User: The target is an anti-sigma-factor antagonist from unclassified Candidatus Kentron, possibly just one domain of it.

Target sequence: MTEPASMAELQAMGKGKFSLSGELTFTSVASLWRKGEYPFPNTNRVALDLSEVIHSDSAGLALMVEWLRQSKTRDAIIEIHNIPKQMLSLARTAGIDFLLEMPEPKSQE

Starting minibinder: MTLQEFVKELKELVKDGKYEAVLSTLADLIEKMKNMGLKNYEKIIEELAEGLKEIKEIEDEEKKKELIELMVRFVTVIVERIENQ

Here is the predicted structure of the unmutated complex.
């Protein structure tokens, strides 16, 4: 029996809102991170909702850190909402949870 | 070899397109971190080891390379946090 396919989906919800769903593993994030491209529009603010993520390991954390890094080179803000407890626990234990916090709007100008 | 020396080598290997060497060097770095007894990082390190196994099994070579680069960047962040304790 093969293992269930790891699946993850990034869906645009309109008005700069996005929903990430499914399982975040190194296999599944490959489908979300096409050729290393930043998937969000050229807007200054994106709201990313993780409430539909049912499982995440370090791949999900790595992806969030990378998308946040890319957003800074574009002078954009990604607001990450409903971070899964697994992902937040990993980030806190390693002392990198500050990377997942929302940037202060005033410091961007 | 120190953690920072591993990171430097990983970056050079990626730049040179030597992805099999990147995988081997990542495995060595992860093993070194496991052996250092890093209390706060044990779970992340275990998951990096499992992630490396997943990446090695990916058949799409373009996706594999992209994920190798993602792991190198993430490991760079982790090593920086370890070194700043």
């Amino acid at each position: 029996m093969t293992e269930p396919a790891s699946m993850a989906e990034l869906q645009a919800m309109g008005k700069g809102k996005f929903s990430l769903s499914g399982e975040l593993t190194f296999t599944s994030v490959a489908s979300l991170w096409r050729k290393g491209e930043y998937p969000f529009p050229n807007t200054n603010r994106v709201a990313l909702d993780l409430s539909e993520v049912i499982h995440s390991d370090s791949a999900g954390l790595a992806l969030m850190v990378e998308w946040l890094r890319q957003s800074k080179t574009r002078d954009a803000i990604i607001e990450i909402h409903n971070i899964p407890k697994q992902m937040l626990s990993l980030a806190r234990t390693a002392g990198i949870d500050f990377l997942l916090e929302m940037p202060e709007p005033k410091s961007q100008e | 070899m120190t953690l920072q020396e591993f990171v430097k080598e990983l970056k050079e290997l990626v730049k040179d397109g030597k992805y099999e060497a990147v995988l081997s060097t990542l495995a060595d770095l992860i093993e070194k971190m496991k052996n250092m007894g890093l209390k706060n990082y044990e779970k992340i390190i275990e998951e990096l080891a499992e992630g490396l196994k997943e990446i090695k099994e990916i058949e799409d070579e373009e996706k594999k390379k992209e994920l190798i680069e993602l792991m190198v960047r993430f490991v760079t962040v982790i090593v920086e946090r370890i070194e700043n304790q």

Model: All structures and binding outcomes here are computed predictions, not measurements.

User: The first variant combines p.Tyr41Arg and p.Leu70Phe. Binder Tyr41 packs against target Ala94 and hydrogen-bonds to its backbone, while Leu70 touches target Trp33, Ala62 and Glu66. Is this likely to strengthen binding?

Model: No, it is predicted to be neutral, so the starting design remains the template. Arg41 keeps the hydrogen bond but loses the packing, and Phe70 additionally reaches target Phe26, Val29 and Leu63. Gains and losses may cancel.

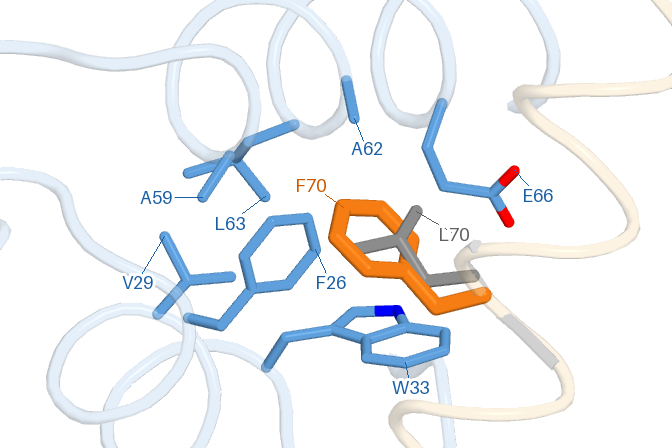
Binder p.Leu70Phe near target Phe26, Trp33 and Ala62, with the old side chain gray, the new one orange and target residues blue. Only one of the repeated predictions is pictured each time, with dashes for its possible hydrogen bonds; the text goes by what most predictions agree on, which may be fewer bonds.

User: Is p.Lys63Phe with p.Val77Ser an upgrade? Lys63 rests on target Ala30, and Val77 grazes target Val65, Ile96 and Leu99.

Model: No, a large predicted downgrade, with no reliable binding pose. Serine may suit that hydrophobic patch poorly, but either mutation could be responsible.

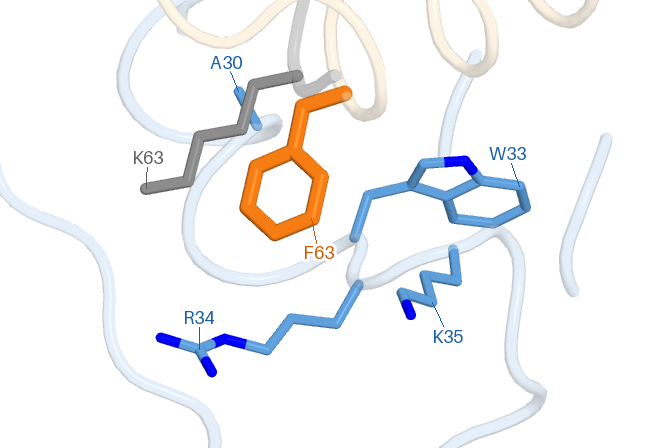
Binder p.Lys63Phe near target Ala30 and Trp33.

User: Give me a call on p.Glu54Ile with p.Ile58Met. Glu54 touches target Phe26, hydrogen-bonds to the backbone of Phe26 and Thr27, and sits near Asp57. Ile58, in a loop, has no consistent contact.

Model: Keep both as the new template; predicted binding improves. Ile54 lies against target Phe26, and Met58 brushes Ala30. Removing a negative charge near target Asp57 may outweigh the lost hydrogen bonds, though neither mutation appears alone.

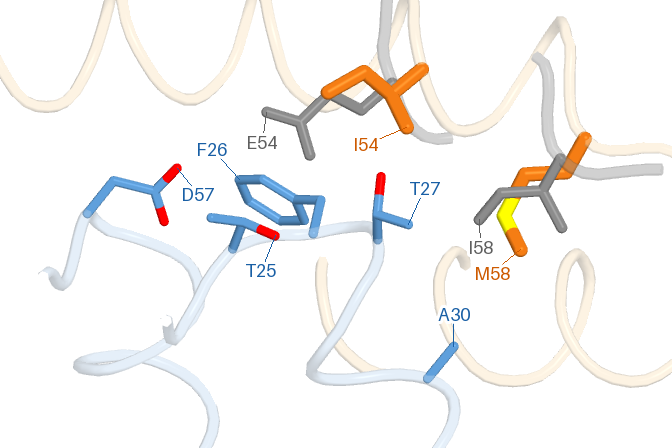
Binder p.Glu54Ile and p.Ile58Met near target Phe26, Ala30 and Asp57.

User: Leu67 touches target Ala30. Arg81 hydrogen-bonds to the backbone of target Gly95 and contacts Ile96 and Phe98. Is p.Leu67Met with p.Arg81Gln tighter or looser than the template?

Model: Tighter in the prediction, so both join the template. Met67 extends to target Val29, while Gln81 retains the hydrogen bond and lies against Gly95 and Ile96. Flexible methionine may fit the nonpolar surface better, but the credit cannot be divided.

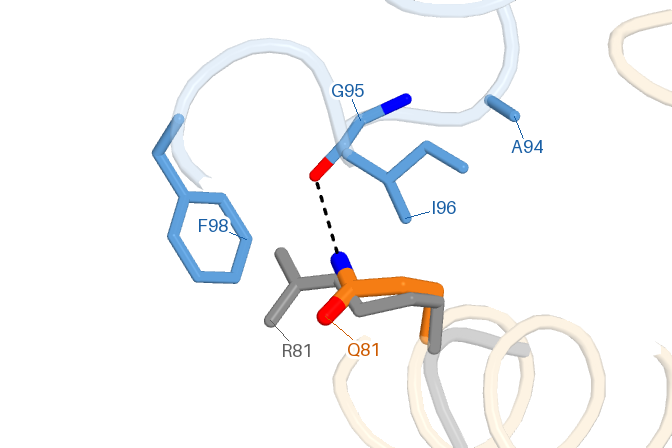
Binder p.Arg81Gln near target Gly95, Ile96 and Phe98.

User: Phe74 sits on target Leu61 and Ala62, and Val77 skims the patch around Val65. After p.Phe74Arg and p.Val77Met, does the binder hold on more or less avidly?

Model: Far less avidly, the prediction suggests, and no convincing pose emerges. Burying a charge against nonpolar residues is a plausible cause, though Met77 may contribute.

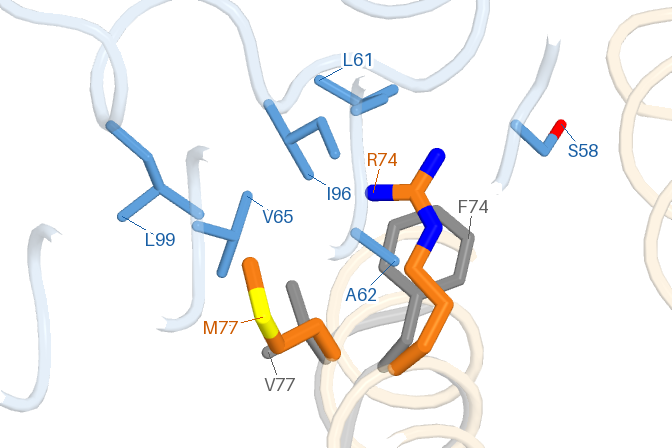
Binder p.Phe74Arg and p.Val77Met, overlaid on the template's pose, near target Leu61, Ala62 and Val65.

User: What's the binding outcome of p.Lys63Asp with p.Gln81Leu? Lys63 touches target Ala30, and Gln81 contacts Gly95 and Ile96.

Model: A predicted reduction. Asp63 still touches target Ala30. Leu81 meets Ile96 and Phe98 but cannot hydrogen-bond to Gly95, and binder residues 40 and 41 lose their contacts. Those losses or the charge reversal could be the cause.

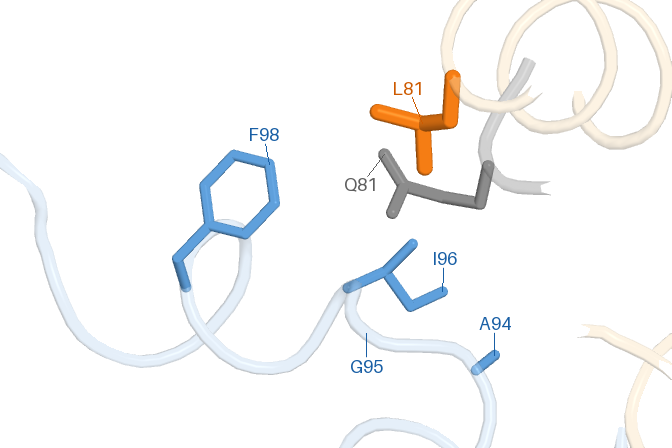
Binder p.Gln81Leu near target Gly95, Ile96 and Phe98.

User: Val77 only lightly touches target Val65, Ile96 and Leu99. Is p.Val77Ile likely to strengthen binding?

Model: No, it is computed to be neutral, and valine stays. Isoleucine grazes the same residues, so its extra carbon apparently adds little packing.

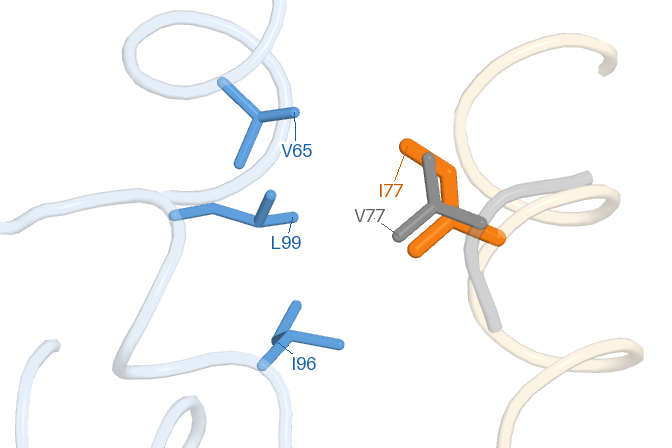
Binder p.Val77Ile near target Val65, Ile96 and Leu99.

User: Arg73 forms a salt bridge with target Glu66 and lies against the similarly charged Arg69. Phe74 covers target Leu61 and Ala62. Is p.Arg73His with p.Phe74Leu an upgrade?

Model: No, a predicted downgrade. His73 makes a hydrogen bond in place of the salt bridge, and Leu74 touches target Ser58, Leu61 and Ala62. Losing the charge pair, the broad aromatic ring, or both could account for it.

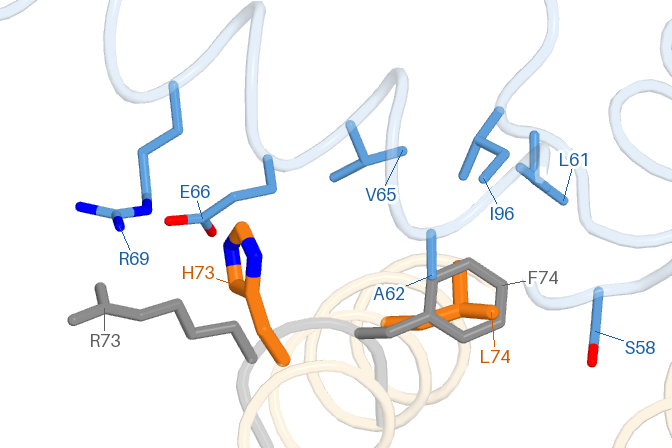
Binder p.Arg73His and p.Phe74Leu near target Leu61, Ala62 and Glu66.

User: Gly51, in the third helix, just brushes target Phe26. Keep, cut or indifferent on p.Gly51Gln?

Model: Cut; predicted binding worsens sharply. Gln51 packs against target Phe26, but binder Asn40 leaves Thr93 and Tyr41 loses its hydrogen bond. A side chain here probably wedges the helix out of position.

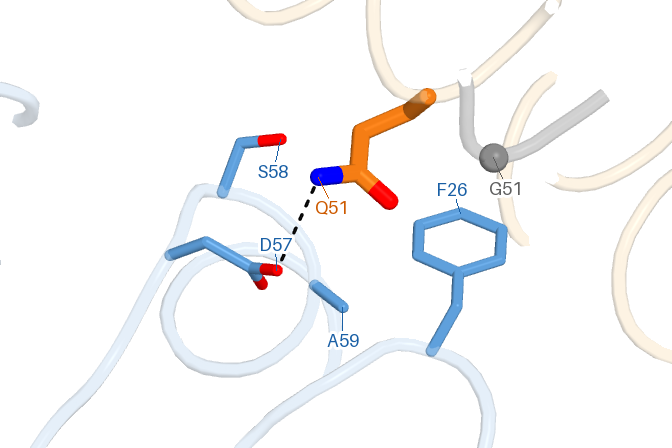
Binder p.Gly51Gln near target Phe26 and Ser58.

User: Ile54 contacts target Phe26, and Phe74 contacts Leu61 and Ala62. Is p.Ile54Met with p.Phe74Met tighter or looser?

Model: Much looser, as modelled. The methionines keep the same partners, although binder Asn40, Tyr41 and Glu47 lose interactions. Flexible chains may fill these sites less well, but the contacts alone do not explain so large a drop.

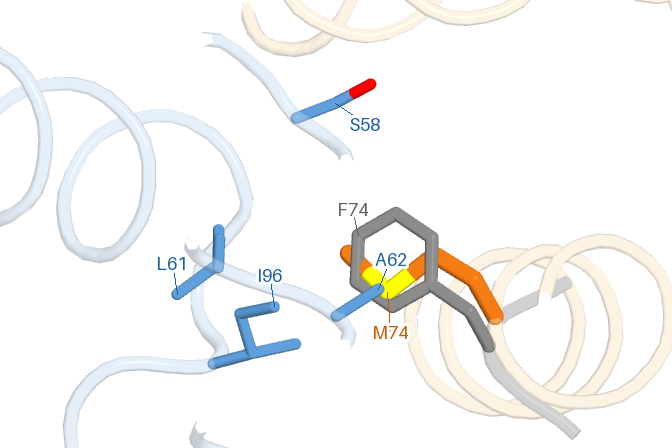
Binder p.Phe74Met near target Leu61 and Ala62.

User: Leu48 grazes target Phe26, with Phe74 again on Leu61 and Ala62. Do p.Leu48Phe and p.Phe74Leu make binding more or less avid?

Model: Much less avid, by prediction. Phe48 only skims target Ser58, and Leu74 touches Ser58 and Ala62 but misses Leu61. Every variant replacing Phe74 fares worse, which suggests the ring matters, though each carries another mutation.

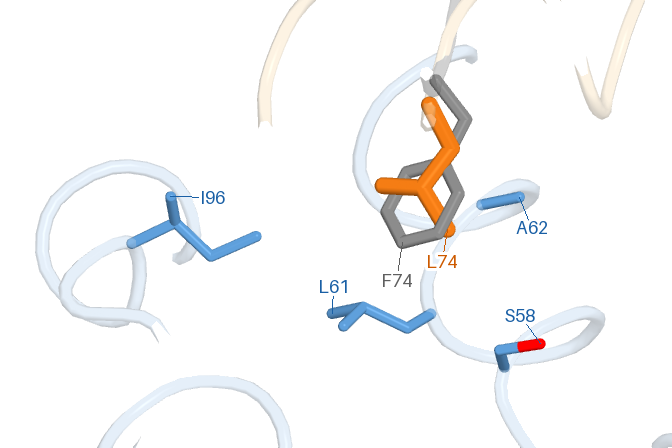
Binder p.Phe74Leu near target Ser58, Leu61 and Ala62.

User: What comes of p.Leu26Phe with p.Tyr41Phe? Binder Leu26 has no regular target contact, while Tyr41 packs on and hydrogen-bonds to target Ala94.

Model: No meaningful predicted shift, so neither is kept. Binder Phe26 stays off the interface, and Phe41 packs against Ala94 without the hydrogen bond. The tyrosine hydroxyl looks dispensable here.

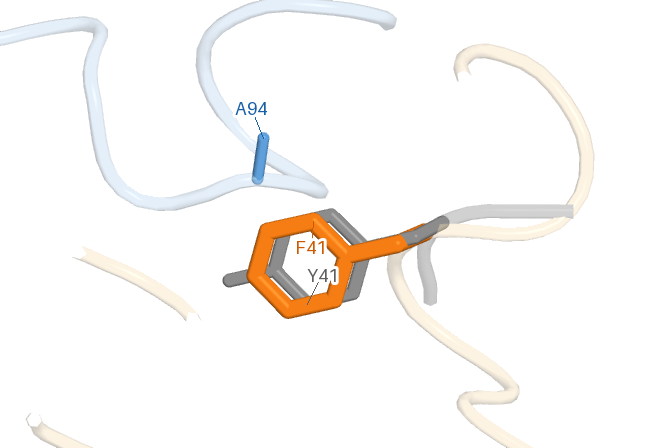
Binder p.Tyr41Phe beside target Ala94.

User: Glu47 lies against target Asp57 and Ser58, hydrogen-bonding to the serine's side chain and backbone. Leu70 touches target Trp33, Ala62 and Glu66. Are p.Glu47Tyr and p.Leu70Gly likely to strengthen binding?

Model: No, they are predicted to weaken it greatly, leaving no dependable pose. Tyrosine probably cannot reproduce those hydrogen bonds, and glycine removes a hydrophobic side chain. Either might suffice.

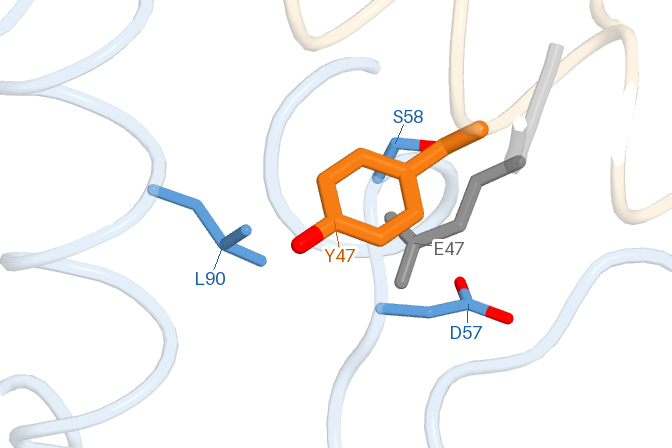
Binder p.Glu47Tyr near target Asp57 and Ser58.

User: Binder Glu66 touches target Trp33 and Lys35 and hydrogen-bonds to the backbone of Gly36. Is p.Glu66Gly an upgrade?

Model: Yes, a predicted upgrade, and it enters the template. The Gly66 backbone hydrogen-bonds to target Trp33, and binder Lys63 gains a hydrogen bond to Ser31. Removing the side chain may let the fourth helix settle closer.

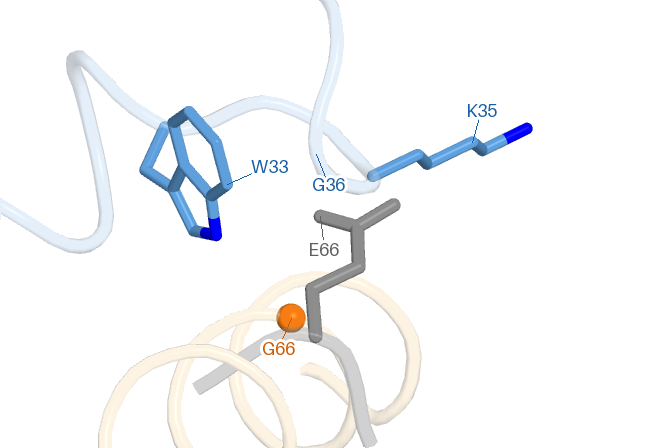
Binder p.Glu66Gly near target Trp33, Lys35 and Gly36.

User: What's your call on p.Tyr41Phe with p.Gly51Arg? Tyr41 engages target Ala94, and Gly51 lightly touches Phe26.

Model: Cut; computed binding falls steeply. Phe41 still meets target Ala94, while Arg51 presses on Phe26 and Ser58. Crowding at 51 is the likelier cause, since glutamine there is also costly and Phe41 appears in a neutral variant.

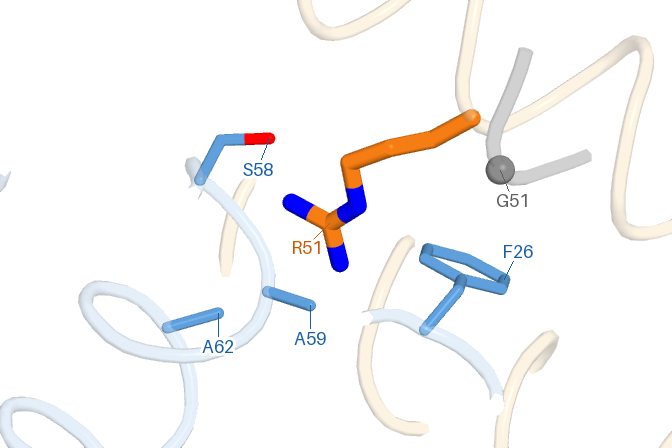
Binder p.Gly51Arg near target Phe26 and Ser58.

User: Asn40 rests on target Thr93, and Ile44 grazes Ser58, Leu90 and Ala94. Is p.Asn40Leu with p.Ile44Val tighter or looser?

Model: Looser, the prediction says. Leu40 only brushes target Thr93, Val44 no longer reaches Ala94, and binder Tyr41 loses its hydrogen bond. The pair may loosen this edge of the interface.

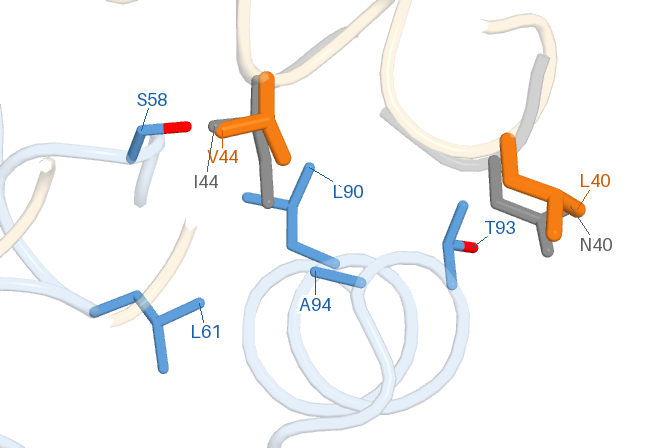
Binder p.Asn40Leu and p.Ile44Val near target Leu90, Thr93 and Ala94.

User: Glu47 hydrogen-bonds to target Ser58, beside Asp57. After p.Glu47Gln, is binding more or less avid?

Model: Apparently neither; predicted binding is unchanged, and glutamate stays. Gln47 preserves the packing and hydrogen bonds, so shape and polarity seem to matter more than charge.

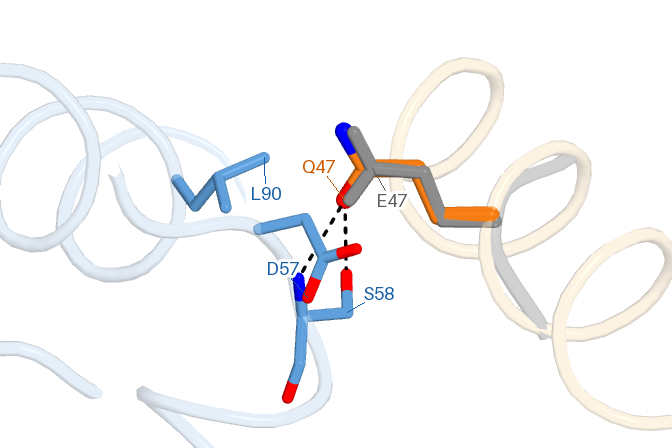
Binder p.Glu47Gln near target Asp57 and Ser58.

User: Ile44 makes light contact with target Ser58, Leu90 and Ala94. What's the outcome of p.Ile44Arg?

Model: A large predicted reduction, without a credible pose. This mostly nonpolar space probably cannot accommodate a long, charged side chain.

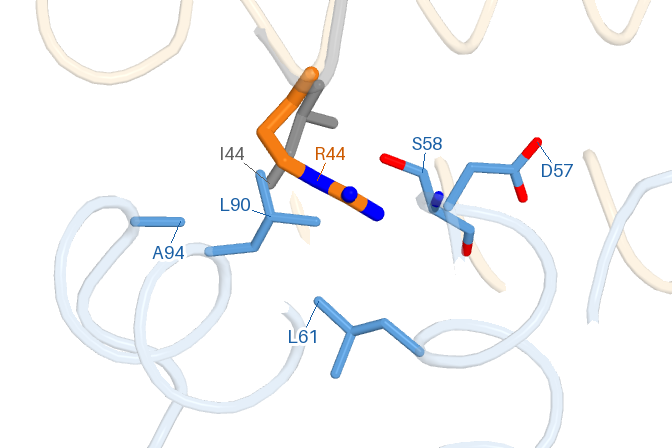
Binder p.Ile44Arg, overlaid on the template's pose, near target Ser58, Leu90 and Ala94.

User: Which design comes out best overall?

Model: The template carrying p.Glu54Ile, p.Ile58Met, p.Glu66Gly, p.Leu67Met and p.Arg81Gln. It is predicted to bind far better than the starting design, with a confidently modelled interface.

Final sequence: MTLQEFVKELKELVKDGKYEAVLSTLADLIEKMKNMGLKNYEKIIEELAEGLKIIKEMEDEEKKKGMIELMVRFVTVIVEQIENQ

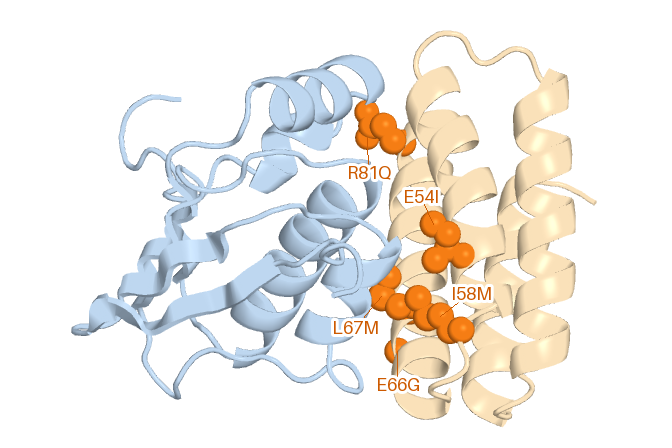
The final complex, with the target pale blue, the binder pale orange and the changed side chains as orange spheres.

User: What does this target want from a binder?

Model: The predictions favor a hydrophobic center. Binder Ile54, Met58, Met67 and Met71 cover the patch formed by target Phe26, Val29 and Ala30. Leu70 lies against target Trp33 and Ala62, and aromatic Phe74 against Leu61 and Ala62. Much of this evidence comes from paired mutations, so individual contributions are uncertain.

Around that center, they favor polar partners: binder glutamate or glutamine at 47 for target Ser58, Lys63 for Ser31, and Arg73 for Glu66. At the edge, binder Asn40, an aromatic residue at 41 and Gln81 meet target Thr93, Ala94 and Ile96, respectively. Glycine is preferred at binder positions 51 and 66, where space seems tight, isoleucine at 44, and valine or isoleucine at 77.

They argue against bulk at 51, arginine at 44, replacing Phe74, and probably a negative charge at 54 near target Asp57. Extra contacts are not enough, since a side chain that touches more of the target can still lower predicted binding.